The surface this binder covers is mostly greasy and finely sculpted. Small alanines line a helix, aromatic side chains stand near them, and a loop adds a lysine and an aspartate. Next to these runs a strand edge whose backbone offers hydrogen bonds. It belongs to a DUF302 domain-containing protein from Mycolicibacterium fortuitum, and the binder is a minibinder of 77 residues. Every structure and every verdict on binding below is computed; none has been measured.

Target sequence: MTEPTITEHLVRRVQVPLPGPYGDVRERYEHLVPVVDAAAFAAAKDWAATLEVAKSLAPHGFMRYFSTDVTAAMTGSTTVRPTALYLMGNHTIAERMYRHDPAVMLHAPLRVVICQSVAGGTTMVLDRPSQLFASYGNPAIAEVGVHLDGLVAALVSALGGDPSALRS
Starting binder sequence: GDFKVESTTKIFNDDGVLLLKIDREDTDDGIKAKATFYDKNGNEVKEVKAKSKNDFGINMFLFFIYFQFEQYVAFFF

The two are predicted to dock like this:
């Protein structure tokens, strides 16, 4: 194929109110989703060992690969609201999709926003993984997408939110 | 009679301030590495040490170190 191709697909943006003020929610989230531990992965001699390290270090399935304080980036704007942007994921789970199609890395790790809404509450925002990974035309990739919905649902529940938009 | 290979990588900003130093030592028993991050005043702010048995593990370590360094530079300099 020498011409570009276009894939159009459904996206379901999940916005979950979380109990507590922004700072408390952010702290709880960061506790549940640890920063990727480079030293721990250095000790793994092969992929099989890497799987075991990830299982041990990410009991909720996810690690933080990127974090930025959007609030700080917006300093001086009169419309600034407390906002954090994360890339959260697990490269050992992503590999279960990557082995079929490296293009899946467009959507892994997952983009997550935690922000204070204009109404003052705290919200976690992401696009539903199963919808994103269903777009690759491969049942094995789609199955991992559904698994990721379950992991996000469990994380939402652990944060005290309603996981119903990530279940079914 | 064992062998040892040492290497050091240093990354500086435009003002000549050291921002990242990676010390690596390869021996018969494996690979040791230490990554040290510095602020713009030259103070050490973070140190990450690793041991690896082979190139697979150390390459994984270096990937995450450089990834963390790029985030650090992009948002603080």
């Amino acid at each position: 194929m020498t011409e570009p191709t276009i894939t159009e697909h459904l996206v379901r943006r999940v916005q979950v109110p979380l109990p507590g003020p922004y700072g408390d929610v952010r702290e709880r989230y960061e506790h549940l989703v640890p920063v990727v531990d480079a030293a721990a992965f250095a000790a793994a001699k092969d992929w099989a060992a890497t799987l075991e390290v990830a299982k041990s270090l990410a009991p909720h399935g996810f690690m933080r690969y990127f974090s930025t304080d959007v609030t700080a980036a917006m300093t001086g704007s009169t419309t600034v609201r407390p906002t954090a942007l994360y890339l959260m994921g697990n490269h050992t789970i992503a590999e279960r999709m990557y082995r079929h199609d490296p293009a899946v890395m467009l959507h892994a790790p997952l983009r997550v926003v935690i922000c204070q809404s204009v109404a003052g509450g705290t919200t976690m925002v992401l696009d539903r993984p199963s919808q994103l990974f269903a777009s690759y035309g491969n049942p094995a990739i789609a199955e991992v997408g559904v698994h990721l919905d379950g992991l996000v649902a469990a994380l939402v529940s652990a944060l005290g939110g309603d996981p119903s938009a990530l279940r079914s | 009679g064992d062998f040892k290979v040492e290497s050091t990588t240093k990354i500086f900003n435009d003002d000549g301030v050291l921002l990242l130093k990676i010390d690596r030592e390869d021996t018969d028993d494996g690979i040791k590495a230490k990554a040290t991050f510095y602020d713009k005043n030259g103070n050490e702010v973070k140190e990450v040490k690793a041991k690896s048995k082979n190139d697979f593990g150390i390459n994984m370590f270096l990937f995450f170190i450089y990834f963390q360094f790029e985030q650090y530079v992009a948002f603080f300099f």

In the starting model, the binder uses its fourth strand, the loop after it and one long helix. On the strand, Ala50 rests against the target's Ala39, and the Ser52 side chain hydrogen-bonds to the backbone of the target's Ala42. In the loop, Asn54 does the same with the backbone of the target's Lys45. The helix supplies a row of large side chains, among them Phe56, Phe61, Phe64, Phe67 and Phe75. This design is the first template, and each trial is judged against the template of the moment.

The first trial pairs F64I with F76Y, both on the helix. Phe64 lies against the target's Val36, Ala38, Phe41, Tyr65 and His91, while Phe76 has no steady contact with the target. Swap in both and the binder is predicted to end up far stronger, so the pair enters the template. Ile64 keeps Val36, Ala38 and Phe41 but gives up Tyr65 and His91. Tyr76 now packs against the target's Thr68 and hydrogen-bonds to it, and the binder's Met60 reaches the target's Trp47 and His91. The hydroxyl that tyrosine adds may help, but the two mutations are not separated.

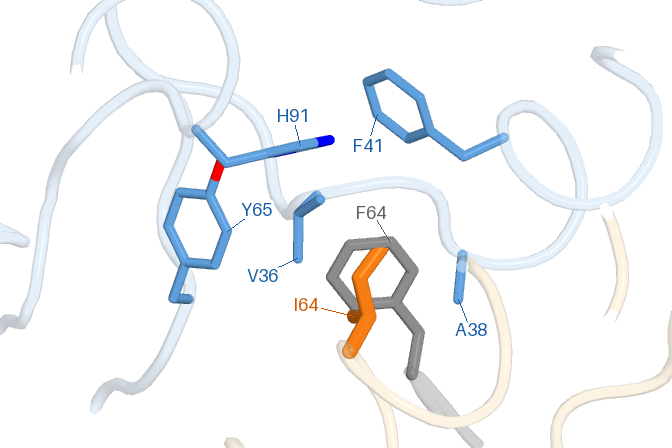
Old side chains are gray, new ones orange and target residues blue in this close-up of F64I, with the target's Val36, Ala38, Phe41, Tyr65 and His91. Here and below, any dashes link polar atoms that lie close in one sampled model; the description keeps to bonds found in a majority of the models.

The second trial joins F56Y to Y72H. Phe56, at the start of the helix, packs against the target's Lys45, Asp46 and Trp47; Tyr72 only grazes the target's Phe66. Together, F56Y and Y72H probably impair binding, and the predicted loss is large. The template stands. Tyr56 keeps Lys45 and Asp46 and gains hydrogen bonds to the target's Thr50 and to the backbone of Trp47, but it no longer packs on Trp47. Met60 loses Trp47 too. New polar contacts may not repay lost greasy ones here, though His72 could share the blame.

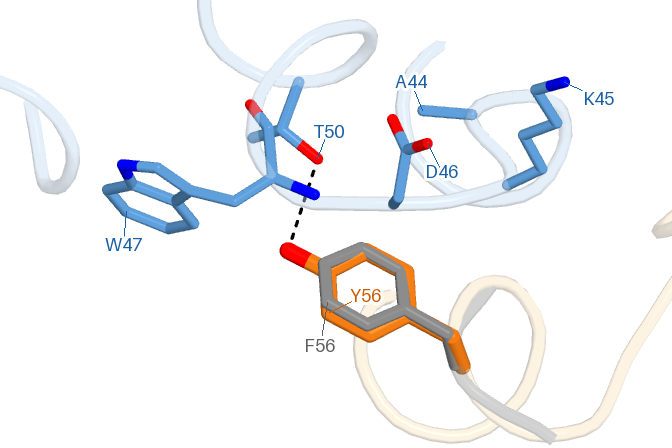
Close-up of F56Y beside the target's Ala44, Lys45, Asp46, Trp47 and Thr50.

Next comes F61L, at a helix position where Phe61 packs against the target's Ala38 and Ala42. Predicted outcome of F61L: it strongly destabilizes the complex with the target, and Phe61 stays. The model gives the variant no reliable placement, so there are no new contacts to read. Leucine is smaller than phenylalanine and may fill the space less well, but that is only a guess.

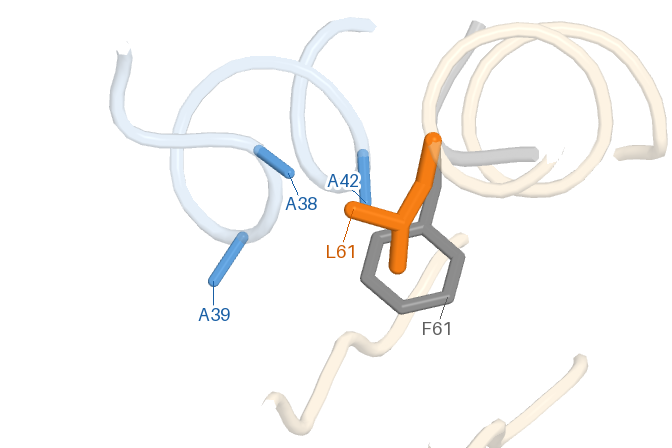
Close-up of F61L, with the variant laid onto the earlier design's pose, near the target's Ala38, Ala39 and Ala42.

Q71M lies further along the helix, where Gln71 packs against the target's Phe66 and Leu87. Swap in Q71M and the binder is expected to bind just about as the template does, so glutamine is kept. Met71 touches the same two residues. Both side chains are long and flexible, which may be why one can stand in for the other.

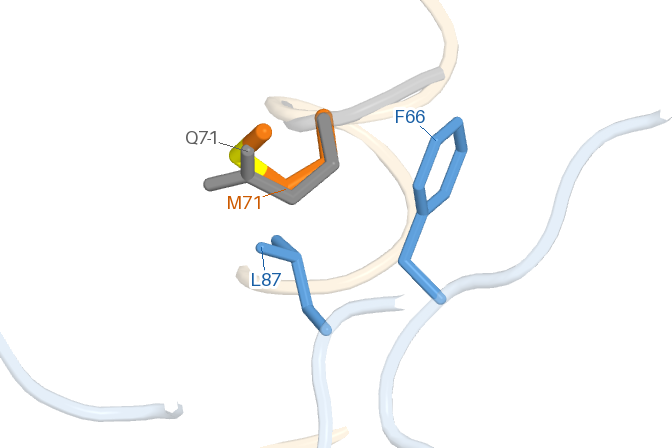
Close-up of Q71M with the target's Phe66 and Leu87.

I58Y changes a residue near the start of the helix that makes only glancing contact with the target's Ala42. By prediction, I58Y probably improves binding by a clear margin, and Tyr58 joins the template. Its own contact is as slight as before. Nearby, the binder's Phe63 gains the target's His91 while Met60 lets it go. That exchange does not explain the gain, and the cause remains open.

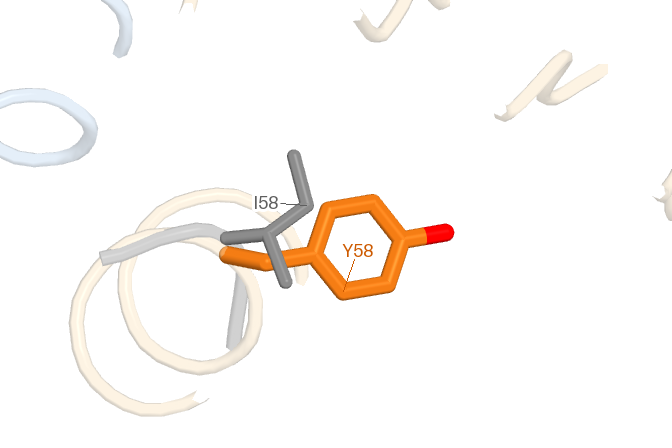
Close-up of I58Y, where no target residue is near enough to be drawn.

S52Y falls on the fourth strand, where the short side chain of Ser52 hydrogen-bonds to the backbone of the target's Ala42. Modelled outcome of S52Y: it greatly destabilizes the complex with the target, so the serine remains. The tyrosine has no dependable position in the prediction. Its ring is far bulkier than serine and may not fit where the strand runs close to the target.

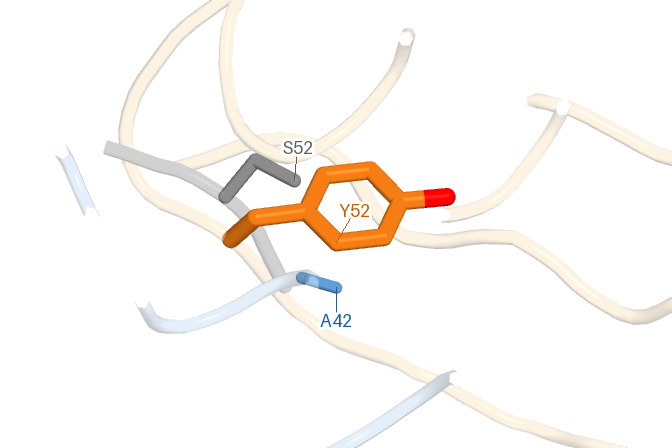
Close-up of S52Y with the target's Ala42.

The next trial returns to position 56 with F56M, joined by I65L. Phe56 still packs on the target's Lys45, Asp46 and Trp47, and Ile65 brushes the target's Ala38. Swap in both and the binder is predicted to end up much weaker; neither is adopted. Met56 holds on to Lys45 and Asp46 but loses Trp47, as does Met60. Phe63 loses His91 and Gln71 loses Leu87, while Leu65 sits much as Ile65 did. Methionine has no aromatic ring to set against the tryptophan, which may matter, though the pair cannot be split.

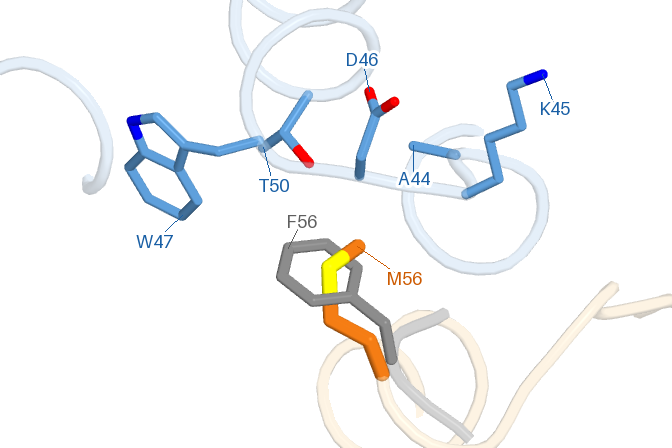
Close-up of F56M beside the target's Ala44, Lys45, Asp46, Trp47 and Thr50.

A50F and K51I alter neighbors on the fourth strand. Ala50 rests on the target's Ala39, and Lys51 comes only marginally close to Ala42 and Ala43. A50F with K51I probably impairs binding, and the computed drop is large, so the template is unchanged. Phe50 keeps Ala39 and even adds Ala42, while Ile51 is placed much like the lysine. More contact does not bring better predicted binding here. The phenylalanine may be too big for the spot, but the trial does not isolate it.

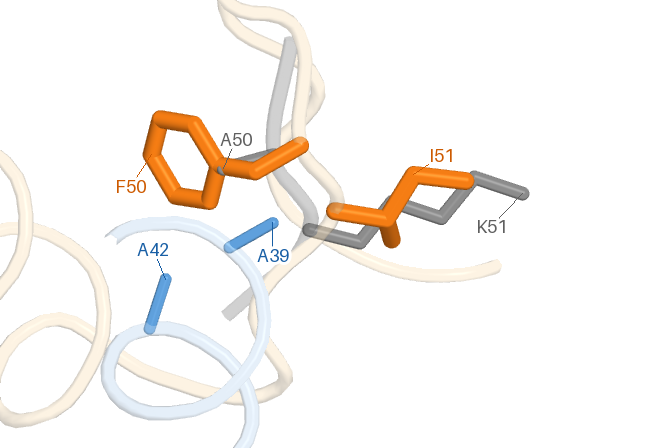
Close-up of A50F and K51I with the target's Ala39 and Ala42.

A50L tests the same alanine alone, again starting from its contact with the target's Ala39. Expected outcome of A50L: it markedly destabilizes the complex with the target, and Ala50 is retained. Leu50 also touches both Ala39 and Ala42, and Met60 picks up His91. Since no other mutation is present, the loss belongs to this one. Extra bulk where the strand meets the target's small alanines is a plausible cause.

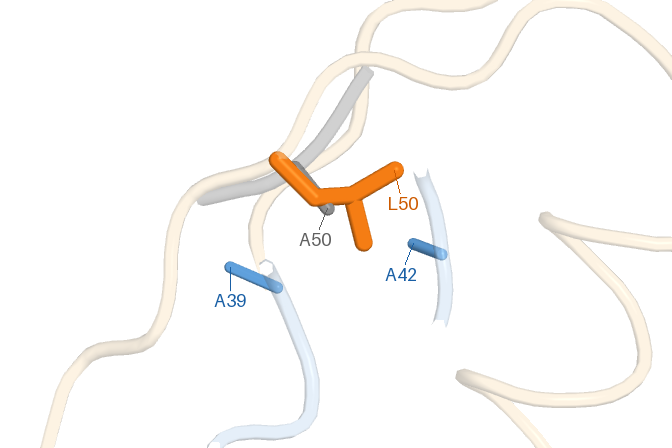
Close-up of A50L with the target's Ala39 and Ala42.

F61M revisits the helix position that faces the target's Ala38 and Ala42, now with Tyr58 in the template. Swap in F61M and the binder is predicted to perform about as the template does, so Phe61 is kept. Met61 packs on the same two alanines, and the binder's Ile65 gains Ala38. A flexible, greasy side chain seems able to cover this patch as well as a ring does.

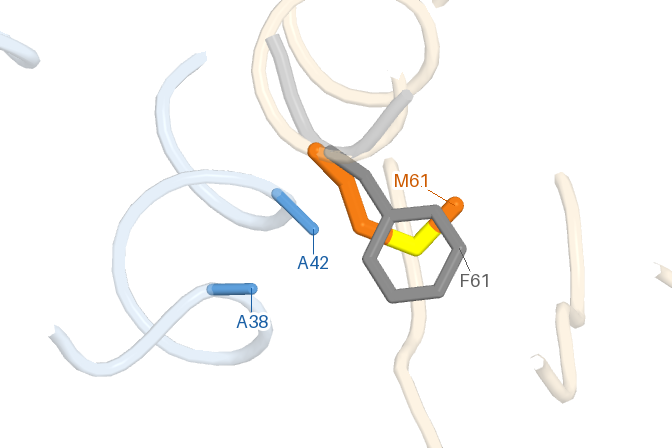
Close-up of F61M with the target's Ala38 and Ala42.

A50R puts a long, charged side chain in place of the alanine that rests on the target's Ala39. A50R probably impairs binding, with a steep predicted loss, and it is not taken up. The model cannot settle where the arginine goes. Both its length and its charge suit a spot beside small, greasy alanines poorly.

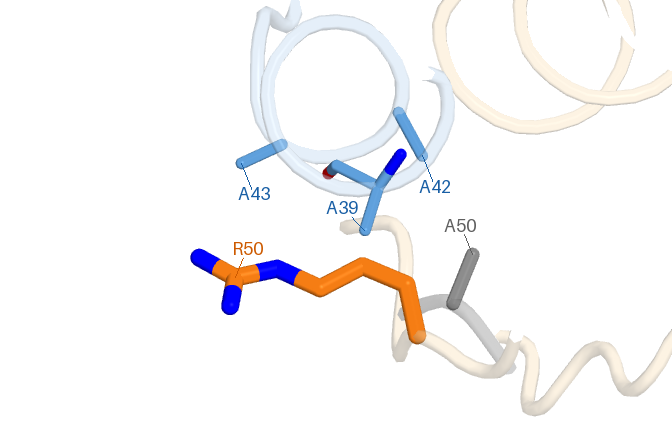
Close-up of A50R with the target's Ala39, Ala42 and Ala43.

K53R and N54D change the loop between strand and helix. Lys53 packs along the target's Lys45, and Asn54 packs there too while its side chain hydrogen-bonds to that residue's backbone. Computed outcome of K53R with N54D: it destabilizes the complex with the target, clearly though not drastically. The template keeps both old residues. Arg53 still sets a positive charge near Lys45, and Asp54 has no steady contact left, even though its charge is opposite to the lysine's. The lost hydrogen bond fits the decline, but the mutations were made together.

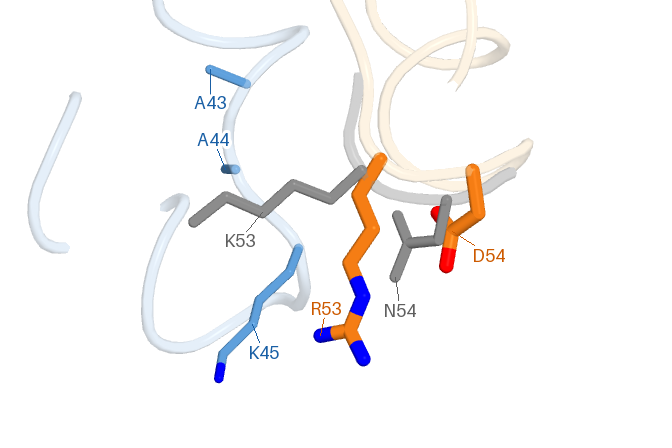
Close-up of K53R and N54D with the target's Ala43, Ala44 and Lys45.

Q68L replaces a polar helix residue that lies only loosely near the target's Val36 and Tyr65. Swap in Q68L and the binder is predicted to end up far weaker, so Gln68 stays. Leu68 is placed no closer than the glutamine. The changes appear around it: Phe63 loses His91, and Phe67 loses Leu87 and Pro109, while Ile65 gains Ala38. The mutation may disturb how the helix lies, though its direct contacts do not show why.

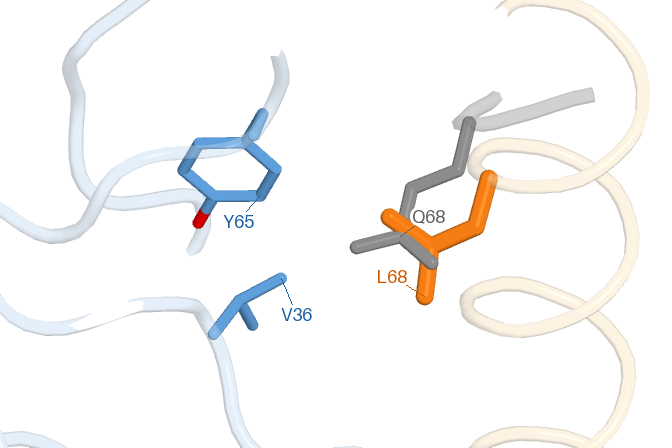
Close-up of Q68L with the target's Val36 and Tyr65.

F61L appears again, this time in a template that carries Tyr58. Phe61 still packs on the target's Ala38 and Ala42. Here F61L probably improves binding, by a clear predicted margin, and Leu61 enters the template. It is now placed with confidence against the same two alanines. The earlier trial of this mutation went the other way, and the templates differ only at position 58. Tyr58 may alter what position 61 accepts, or the prediction may be unsteady here; the contacts do not decide.

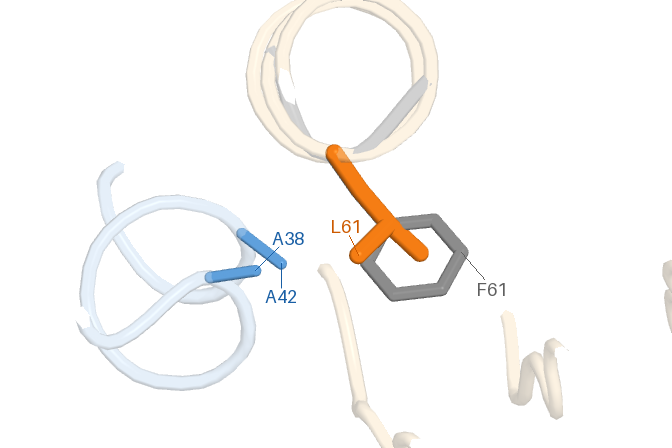
Close-up of F61L in the template with Tyr58, beside the target's Ala38 and Ala42.

K49M alters a strand residue that hardly meets the target's Ala39. Projected outcome of K49M: it leaves the complex with the target essentially unchanged, and Lys49 is kept. Met49 makes the same faint contact. A side chain so little engaged with the target has little to lose.

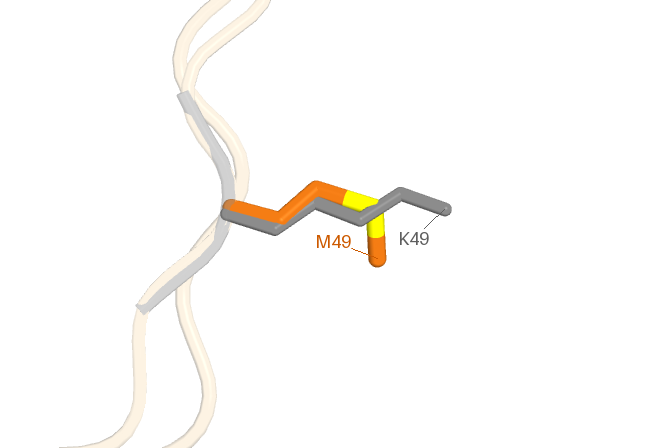
Close-up of K49M, where no target residue is near enough to be drawn.

The best design therefore carries F64I, F76Y, I58Y and F61L, and it is predicted to bind far better than the starting one.

Final binder sequence: GDFKVESTTKIFNDDGVLLLKIDREDTDDGIKAKATFYDKNGNEVKEVKAKSKNDFGYNMLLFIIYFQFEQYVAFYF

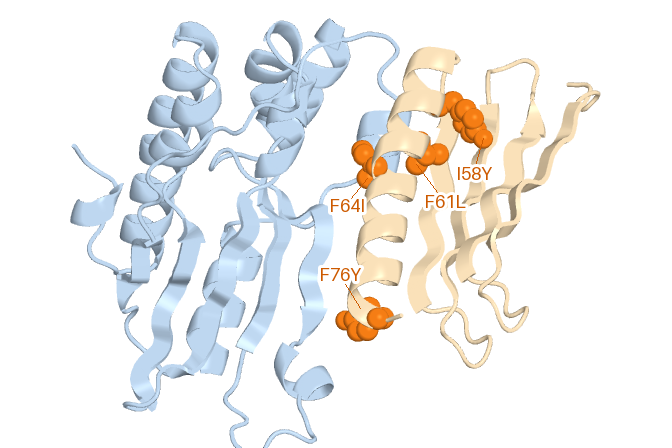
The whole final complex, with the target pale blue, the binder pale orange and the side chains that differ from the start shown as orange spheres.

The predictions favor a binder that lays a greasy helix over this surface and brings a slim strand up beside it. On the strand, position 50 wants to stay as small as alanine: leucine alone, arginine alone and phenylalanine with a partner all fare much worse. Position 52 favors serine, whose side chain reaches the backbone of the target's Ala42, over bulky tyrosine. In the loop, Asn54 is worth keeping for its bond to the backbone of Lys45, though its replacement was tested only alongside K53R.

On the helix, Phe56 seems best left as a plain aromatic against the target's Trp47, with the caution that both replacements came with a second mutation. Position 61 needs a greasy side chain for Ala38 and Ala42, and leucine is favored once Tyr58 is present. Ile64 and Tyr76 succeed as a pair, one against Val36, Ala38 and Phe41, the other at Thr68. Gln68 should stay polar; in the final model it hydrogen-bonds to the backbone of Tyr65. Position 71 accepts glutamine or methionine, and position 49 is similarly tolerant. Phe67 and Phe75 also cover much of the target's greasy surface, but no trial varies them. What to avoid is bulk or charge where the strand meets the alanines, and the assumption that an added contact must improve the predicted binding.